A binder for this site on a metallophosphoesterase from Acetobacteraceae has to cover exposed, greasy side chains on two stretches of loop and short helix, while also accommodating the acidic residues and backbone polar groups among them. All structures and binding outcomes here are computed predictions, not measurements.

Target sequence: MIRLWVLSDLHLEAVPFPDGYDPIRPEFDVLVAAGDLWRGEPEKAVATLNRLAGGRPAVFVAGNHEAWGMTPDRAQERLRRATAGTTVHLLDGIEVVLAGIRFTGLTLWADGALAPVPVDPHQTTGEGVLRPSGEGCITHGDEAALHHAHRARLEQCLSETSSGLPVVVVTHHAPLAACLPESLRRQSGAGLFASDLSGLMQRFRIAVWIHGHIHTRQEHRHASGTRVLANPAGPLFSVPGFDDALVVEI

Starting binder, a 63-residue minibinder: MLTMEERAVKKIVKAYEKLEGKKASDEQIDKLLKLTKKYADKILSDPKAWEEYSKKVEEILLS

Co-folded model of the target and the binder:
Amino acid sequence: MIRLWVLSDLHLEAVPFPDGYDPIRPEFDVLVAAGDLWRGEPEKAVATLNRLAGGRPAVFVAGNHEAWGMTPDRAQERLRRATAGTTVHLLDGIEVVLAGIRFTGLTLWADGALAPVPVDPHQTTGEGVLRPSGEGCITHGDEAALHHAHRARLEQCLSETSSGLPVVVVTHHAPLAACLPESLRRQSGAGLFASDLSGLMQRFRIAVWIHGHIHTRQEHRHASGTRVLANPAGPLFSVPGFDDALVVEI
Amino acid sequence: MLTMEERAVKKIVKAYEKLEGKKASDEQIDKLLKLTKKYADKILSDPKAWEEYSKKVEEILLS
Repeated sequence: MIRLWVLSDLHLEAVPFPDGYDPIRPEFDVLVAAGDLWRGEPEKAVATLNRLAGGRPAVFVAGNHEAWGMTPDRAQERLRRATAGTTVHLLDGIEVVLAGIRFTGLTLWADGALAPVPVDPHQTTGEGVLRPSGEGCITHGDEAALHHAHRARLEQCLSETSSGLPVVVVTHHAPLAACLPESLRRQSGAGLFASDLSGLMQRFRIAVWIHGHIHTRQEHRHASGTRVLANPAGPLFSVPGFDDALVVEI
Repeated sequence: MLTMEERAVKKIVKAYEKLEGKKASDEQIDKLLKLTKKYADKILSDPKAWEEYSKKVEEILLS
């Protein structure tokens, strides 16, 4: 039985004395971090993961907050450099095999399709992430384009994956409308939190899909049999039910 | 059941005590609870509010 220590959305920039965050480490085989550990400080996110993992392997996807104040590509470049030579594995549309588990994933972003009213693709999302073009902050159209590229890359990775080992997918943005609490599903911003990737779950055998971003502790089973779960801390550890020692067994 | 503010203050105090090797007083904890209620999560998404909150937390605990 393989034990995944799961957490996301620590937002340590919002926590005074962030280097003092030192939860009791559970018994685990792989640490899984679904993004948003530090706003605009990718190197600090990796340093936190190295400290928490204590020499054991970790997998990490960037959240939108890791890219705050820069382009997504710039954030990924900084993360690649910071993870090089460590036991932290950046999931950037690649597959990594750890402890007999196939891990794949990426940020994912959101396509806006779950919004109750169509979004204006030229309007900014309100995120401090810079446009890939380099002119101002990301728009809904830019985020949708990032999502479609990430979705296509994820599908490619799942198609190339050989059978026999359990697959864990890690994204920052959520993969299903079911991940949205009812209070968010009817809001105009719902399309910034989740997209409908149920088709990938139906086509590929995925044991667990771990995500963050929504700031709601949740776990459910999709009709495909895929377990879908999030363990977000939220700013100042505000999310009810966040468990900084959560272990998921595979 | 702890409120959001109580959970936040408990984790902040735990982090402070680990890094500084000191125990926060009941008076400091009470001041932190009042401060955290004033700056609730919605306000902390604002970088200015976050910076102001963090500075005041440090003033309470490091003074």

The starting binder lays its first and third helices against the target's Glu13–Asp22 and Leu236–Ser238 stretches. Mutations are always in the binder, and each design is built on and compared with the current lead.

The first design combines K11Y and L19V in helix 1. Binder Lys11 touches target Phe237 and forms a salt bridge with Asp244, while binder Leu19 rests on target Phe17, Asp19 and Gly20. The variant is predicted to stick better than the starting binder and becomes the current lead. The tyrosine gives up the salt bridge but sits against target Tyr21 and Phe237, and the valine only grazes its neighbors. Aromatic packing may be the reason, though the mutations are not separated.

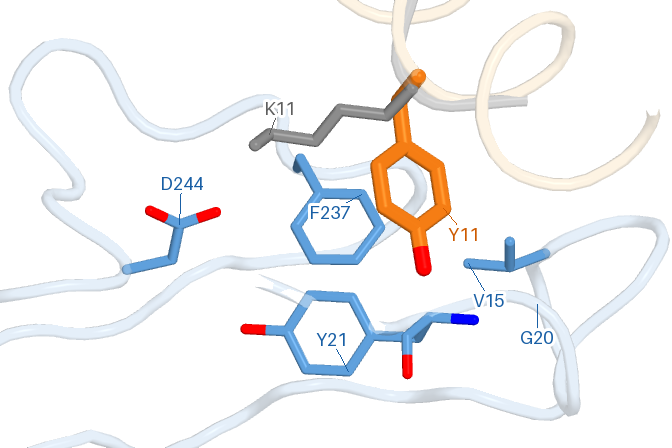
K11Y beside target Val15, Gly20, Tyr21, Phe237 and Asp244, with the old side chain gray, the new one orange and the target blue. Each close-up shows one of several predicted models, with close polar atoms joined by dashes; the text goes by what most predictions agree on, which may be fewer bonds.

L61A changes a helix 3 leucine that lies against target Phe17. It probably leaves the binder holding less tightly and is dropped. Alanine hardly reaches the ring, and binder Leu62 loses it too, so Phe17 appears to need more nonpolar cover than a methyl group provides.

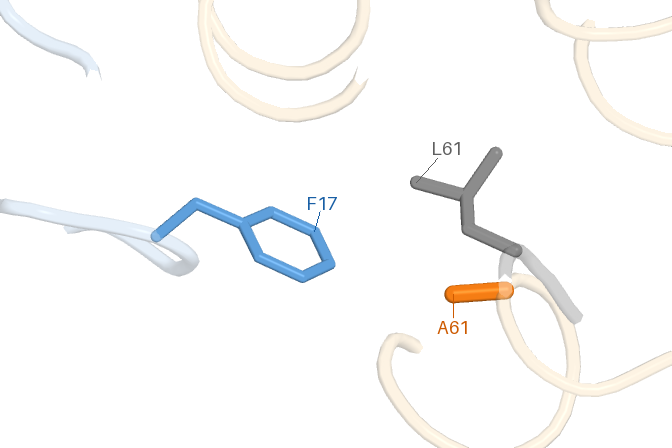
L61A beside target Phe17.

I12T and S54N come next. Binder Ile12 rests on target Pro16, which binder Ser54 only brushes. The predicted result is a gain in binding, and both mutations join the current lead. Threonine keeps the proline contact and the longer asparagine now settles against it as well. This may enclose Pro16 more fully, although binder Arg7 loses a hydrogen bond to the backbone of target Ser238.

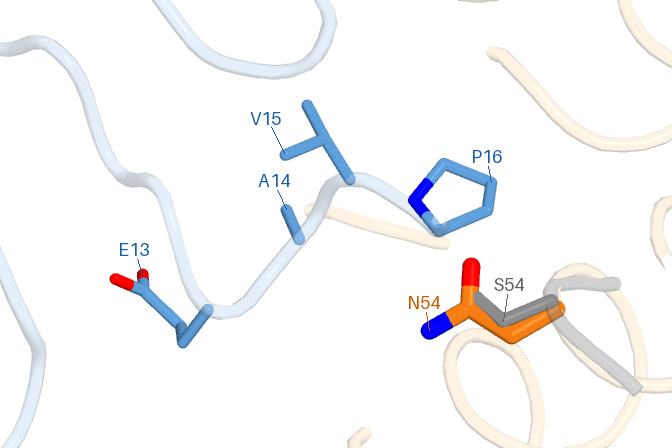
S54N beside target Glu13, Ala14, Val15 and Pro16.

Y53D and L61F alter two helix 3 residues, which contact target Leu236 and Phe17 respectively. Predicted affinity falls sharply, and neither is kept. The phenylalanine still meets Phe17, but the aspartate makes no lasting contact. Binder Glu51 gains a salt bridge to target Arg39 while also approaching the like-charged Glu13. Lost cover over Leu236 is one plausible cost.

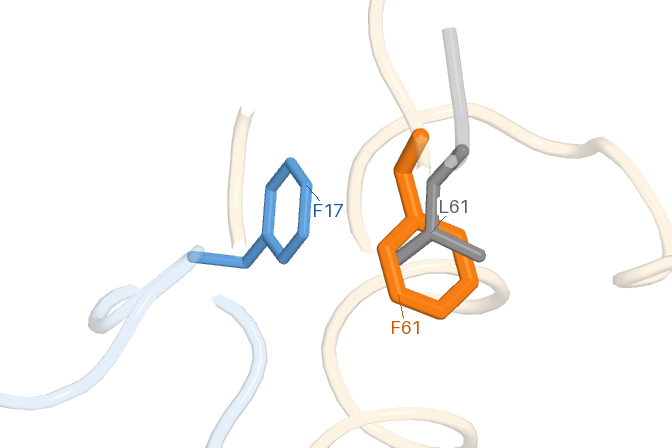
L61F beside target Phe17.

A15K and Y16H replace adjacent helix 1 residues. Both originals touch target Phe17, and the alanine also lies against target Gly20. The variant is predicted to bind far less strongly than the current lead and is discarded. No reliable bound arrangement emerges. A long, charged lysine may not fit where alanine sits so close to the target, or histidine may be too polar a partner for Phe17.

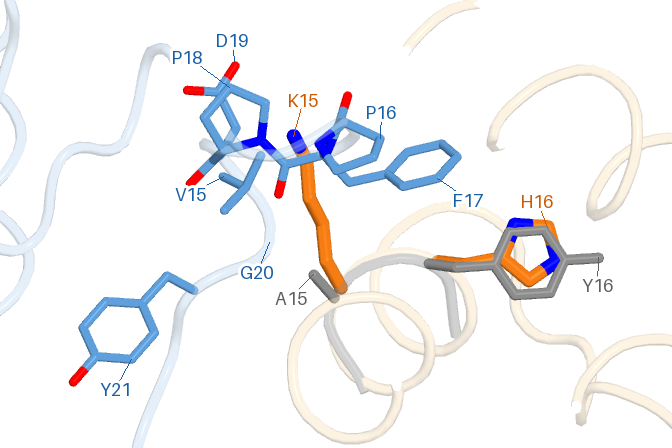
A15K and Y16H, overlaid on the earlier pose, beside target Val15 through Tyr21.

I43V and Y53A shorten a loop residue and a helix 3 residue that both contact target Leu236. This binder is expected to stick less well, so the current lead stands. Valine still reaches Leu236 and alanine does not, which suggests that thinning the shell around this leucine is costly.

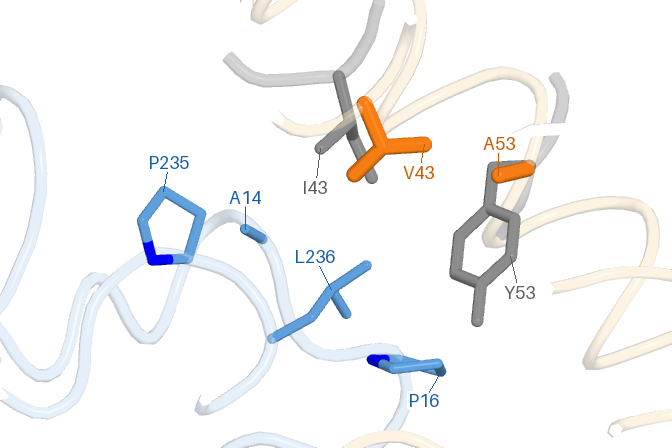
I43V and Y53A beside target Ala14, Pro16, Pro235 and Leu236.

A8L enlarges a helix 1 alanine that also touches target Leu236. It probably tightens binding, and it enters the current lead. Leucine keeps the contact, binder Leu44 now meets Leu236 too, and binder Thr12 reaches target Phe17. Binder Tyr53 and Asn54 draw back from target Leu236 and Pro16, respectively. The larger hydrocarbon likely fills spare room, with the interface resettling around it.

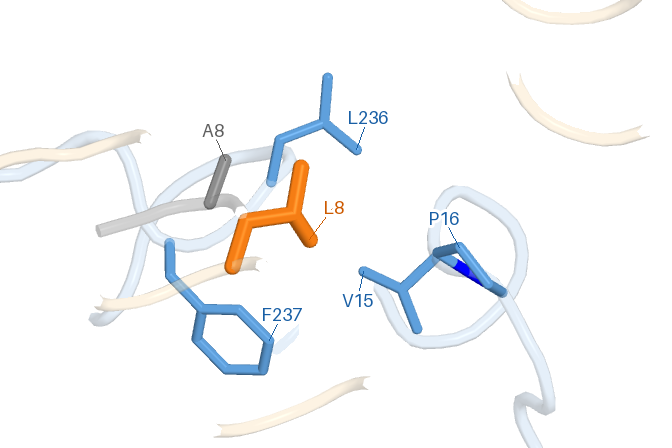
A8L beside target Val15, Pro16, Leu236 and Phe237.

K18E is paired with L61A. Binder Lys18 lies against target Asp22, and binder Leu61 against target Phe17. The computed result is a large loss of binding, and the pair is set aside. The model finds no convincing placement. L61A is already unfavorable alone, and an acid facing Asp22 could add repulsion.

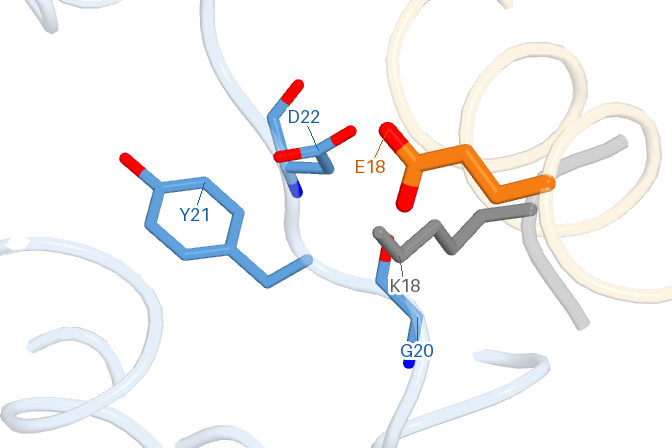
K18E, overlaid on the earlier pose, beside target Gly20, Tyr21 and Asp22.

L44K and L61R exchange two leucines for basic residues. Binder Leu44, in a loop, covers target Pro235, Leu236 and Ser238, while binder Leu61 covers target Phe17. Modelled affinity drops steeply, leaving the current lead unchanged. Arginine still lies along Phe17, but lysine loses hold of the target. Charged groups are costly to remove from water, which probably makes them poor covers for these patches.

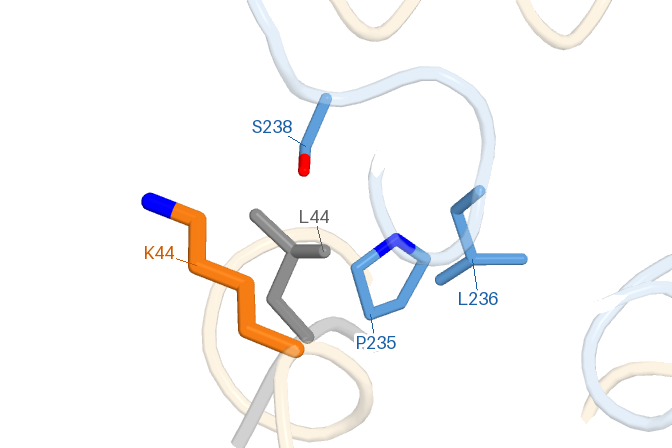
L44K beside target Pro235, Leu236 and Ser238.

Y11H and Y53N replace two tyrosines. In the current lead, binder Tyr11 contacts target Val15, Pro16, Tyr21 and Phe237 and hydrogen-bonds to the backbone of Pro16 and Phe17. Binder Tyr53 only skims target Pro16. The variant is predicted to bind much less strongly and is not kept. Histidine retains just Phe237, and asparagine has no stable partner. Position 11 is the likelier cause, since the shorter ring gives up both packing and hydrogen bonds.

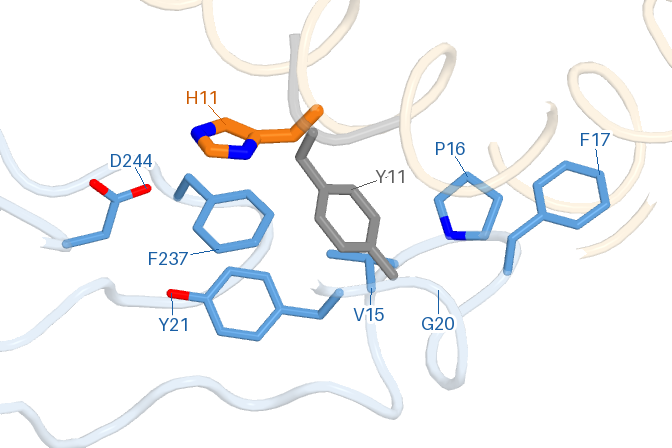
Y11H beside target Val15, Pro16, Phe17, Gly20, Tyr21, Phe237 and Asp244.

K18E on its own changes the lysine next to target Asp22. The binder bearing it is predicted to stick far worse than the current lead and is dropped. It has no dependable docked position. This mutation is therefore enough for a large loss, most likely because it turns an attraction to the aspartate into a repulsion.

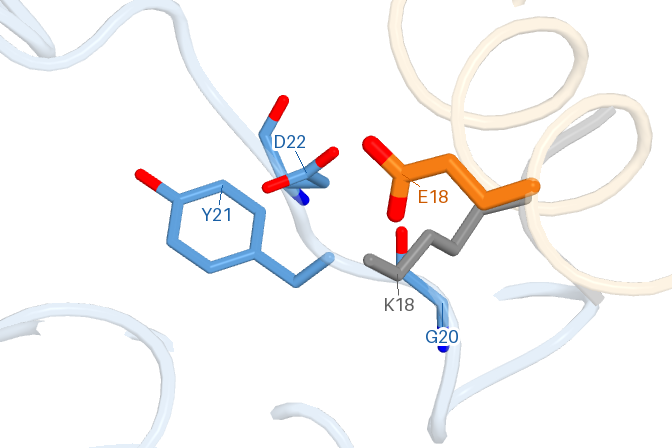
K18E alone, overlaid on the earlier pose, beside target Gly20, Tyr21 and Asp22.

L44F puts a ring in place of the leucine on target Pro235, Leu236 and Ser238. It probably leaves binding about as tight, and the current lead keeps leucine. Phenylalanine holds Leu236 and Ser238 but not Pro235. The position seems to accept another large nonpolar side chain without profiting from it.

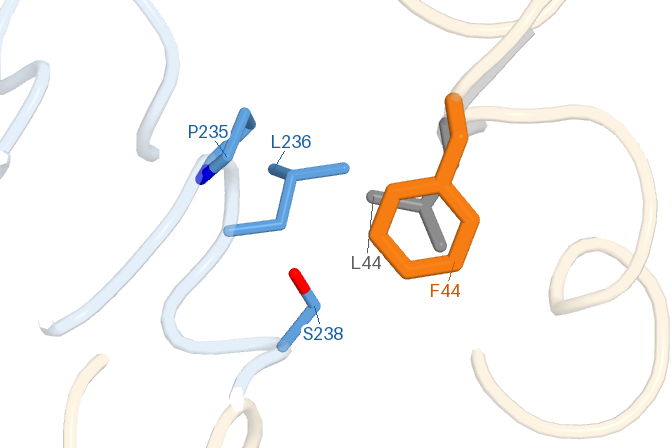
L44F beside target Pro235, Leu236 and Ser238.

Y11L and V19T change the tyrosine that bridges both target stretches and a valine lightly brushing target Asp19 and Gly20. Prediction gives a large loss of binding, and neither is carried forward. No trustworthy complex is obtained. Leucine lacks tyrosine's reach and hydroxyl group, so hydrophobicity alone may be insufficient here, though the threonine could also contribute.

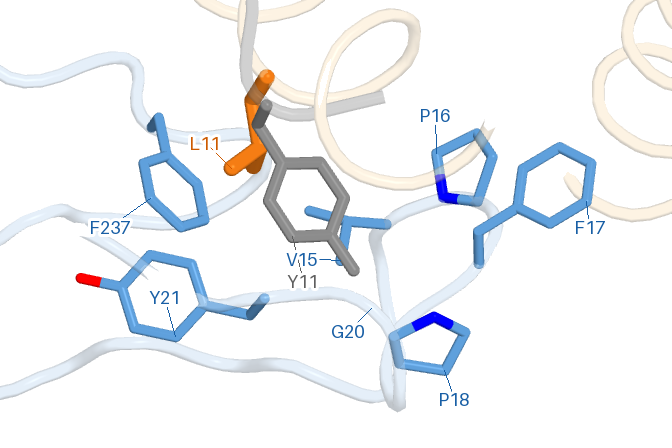
Y11L beside target Val15, Pro16, Phe17, Pro18, Gly20, Tyr21 and Phe237.

M4F and E20Y lie toward opposite ends of helix 1. Binder Met4 touches target Ser238, and binder Glu20 has no consistent partner. Predicted affinity rises sharply, and this design becomes the current lead. The phenylalanine spans target Leu236 and Ser238, while the tyrosine lies against target Phe17. Each ring plausibly buries more exposed hydrophobic surface, but their shares of the gain are unknown.

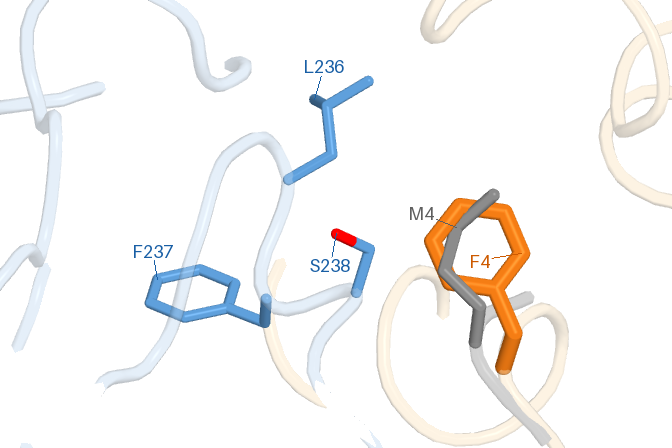
M4F beside target Leu236, Phe237 and Ser238.

F4W and I43Y enlarge two residues on target Leu236, the first of which also touches target Ser238. The variant is computed to bind less strongly and is set aside. Tryptophan keeps Ser238 but trades packing on Leu236 for a hydrogen bond to its backbone, and the tyrosine falls out of contact. Binder Trp50 also leaves target Val15 and Pro16. The bulkier rings may fit this patch less closely.

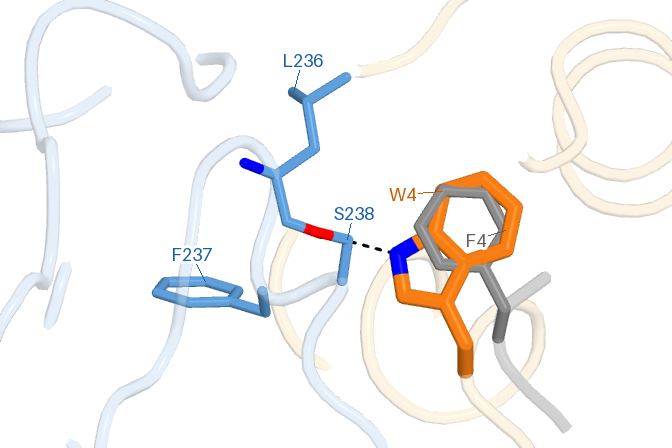
F4W beside target Leu236, Phe237 and Ser238.

V19N changes a valine that now rests on target Asp19. This binder is expected to stick less well than the current lead, so valine stays. Asparagine only skims target Phe17, Asp19 and Gly20. Binder Lys18 loses its salt bridge to target Asp22 and approaches the positive target Arg51, while binder Leu62 leaves Phe17. The loss may come from unsettling these neighbors.

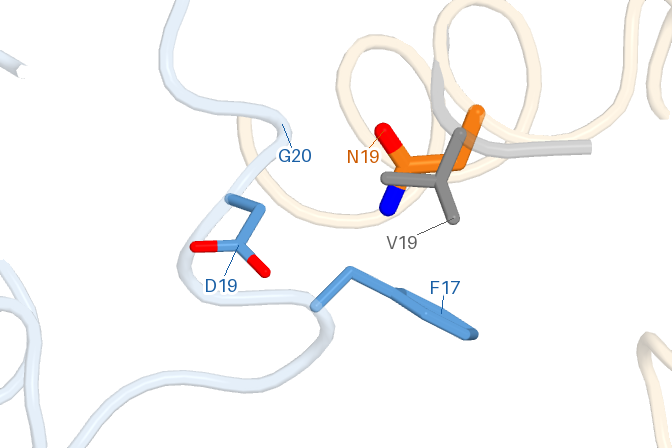
V19N beside target Phe17, Asp19 and Gly20.

I43T and L61I replace residues contacting target Leu236 and Phe17, respectively. They probably loosen binding and are not adopted. The new isoleucine still meets Phe17, but threonine makes no lasting contact, and binder Leu44 slips off target Pro235 and Leu236. Weaker nonpolar packing by the loop is a likely explanation, though L61I is not tested alone.

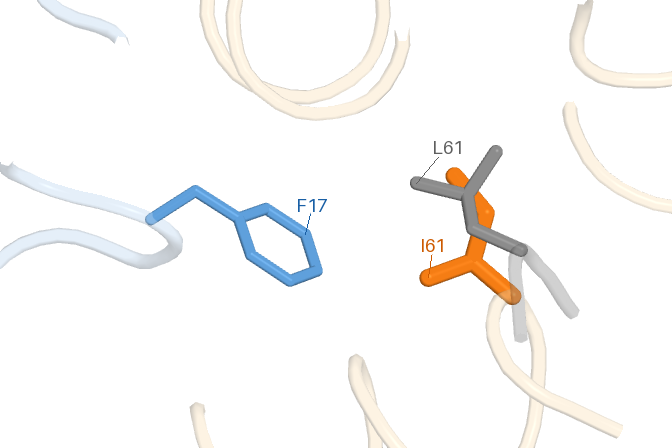
L61I beside target Phe17.

The best design overall carries M4F, A8L, K11Y, I12T, L19V, E20Y and S54N. It is predicted to bind far better than the starting binder, with a confidently modelled interface.

Final binder: MLTFEERLVKYTVKAYEKVYGKKASDEQIDKLLKLTKKYADKILSDPKAWEEYNKKVEEILLS

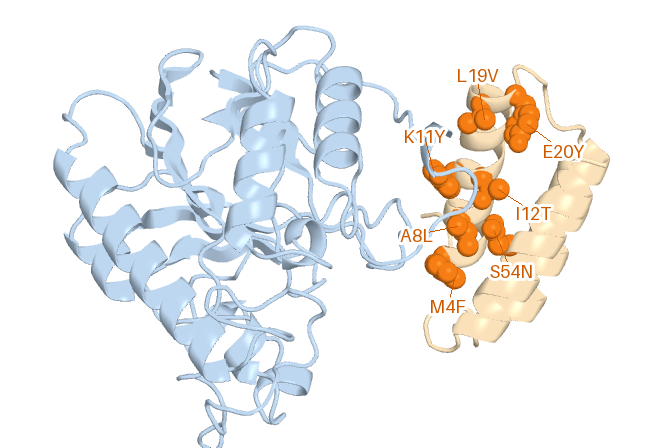
The final complex, with the target pale blue, the binder pale orange and the side chains that differ from the start as orange spheres.

The predictions favor close nonpolar cover over two target residues, Phe17 and Leu236. Around Phe17, the binder uses Thr12, Tyr16, Tyr20, Val57, Leu61 and Leu62. Around Leu236, it uses Phe4, Leu8, Ile43, Leu44 and Trp50, which also extends over target Ala14 to Pro16. Between these patches, binder position 11 is best served by tyrosine, which offers both an aromatic face and hydrogen bonds to the target backbone. At the edge, they favor a positive residue at binder position 18 facing target Asp22, flanked by a small Ala15 and a nonpolar Val19.

The clearest things to avoid, each shown alone, are an acid at binder position 18, alanine at 61 and asparagine at 19. Paired mutations also argue, less directly, against charges on the hydrophobic patches, replacing the binder's Tyr11, and straying from its Phe4 and Ile43. Extra bulk appears to help only where it adds close packing.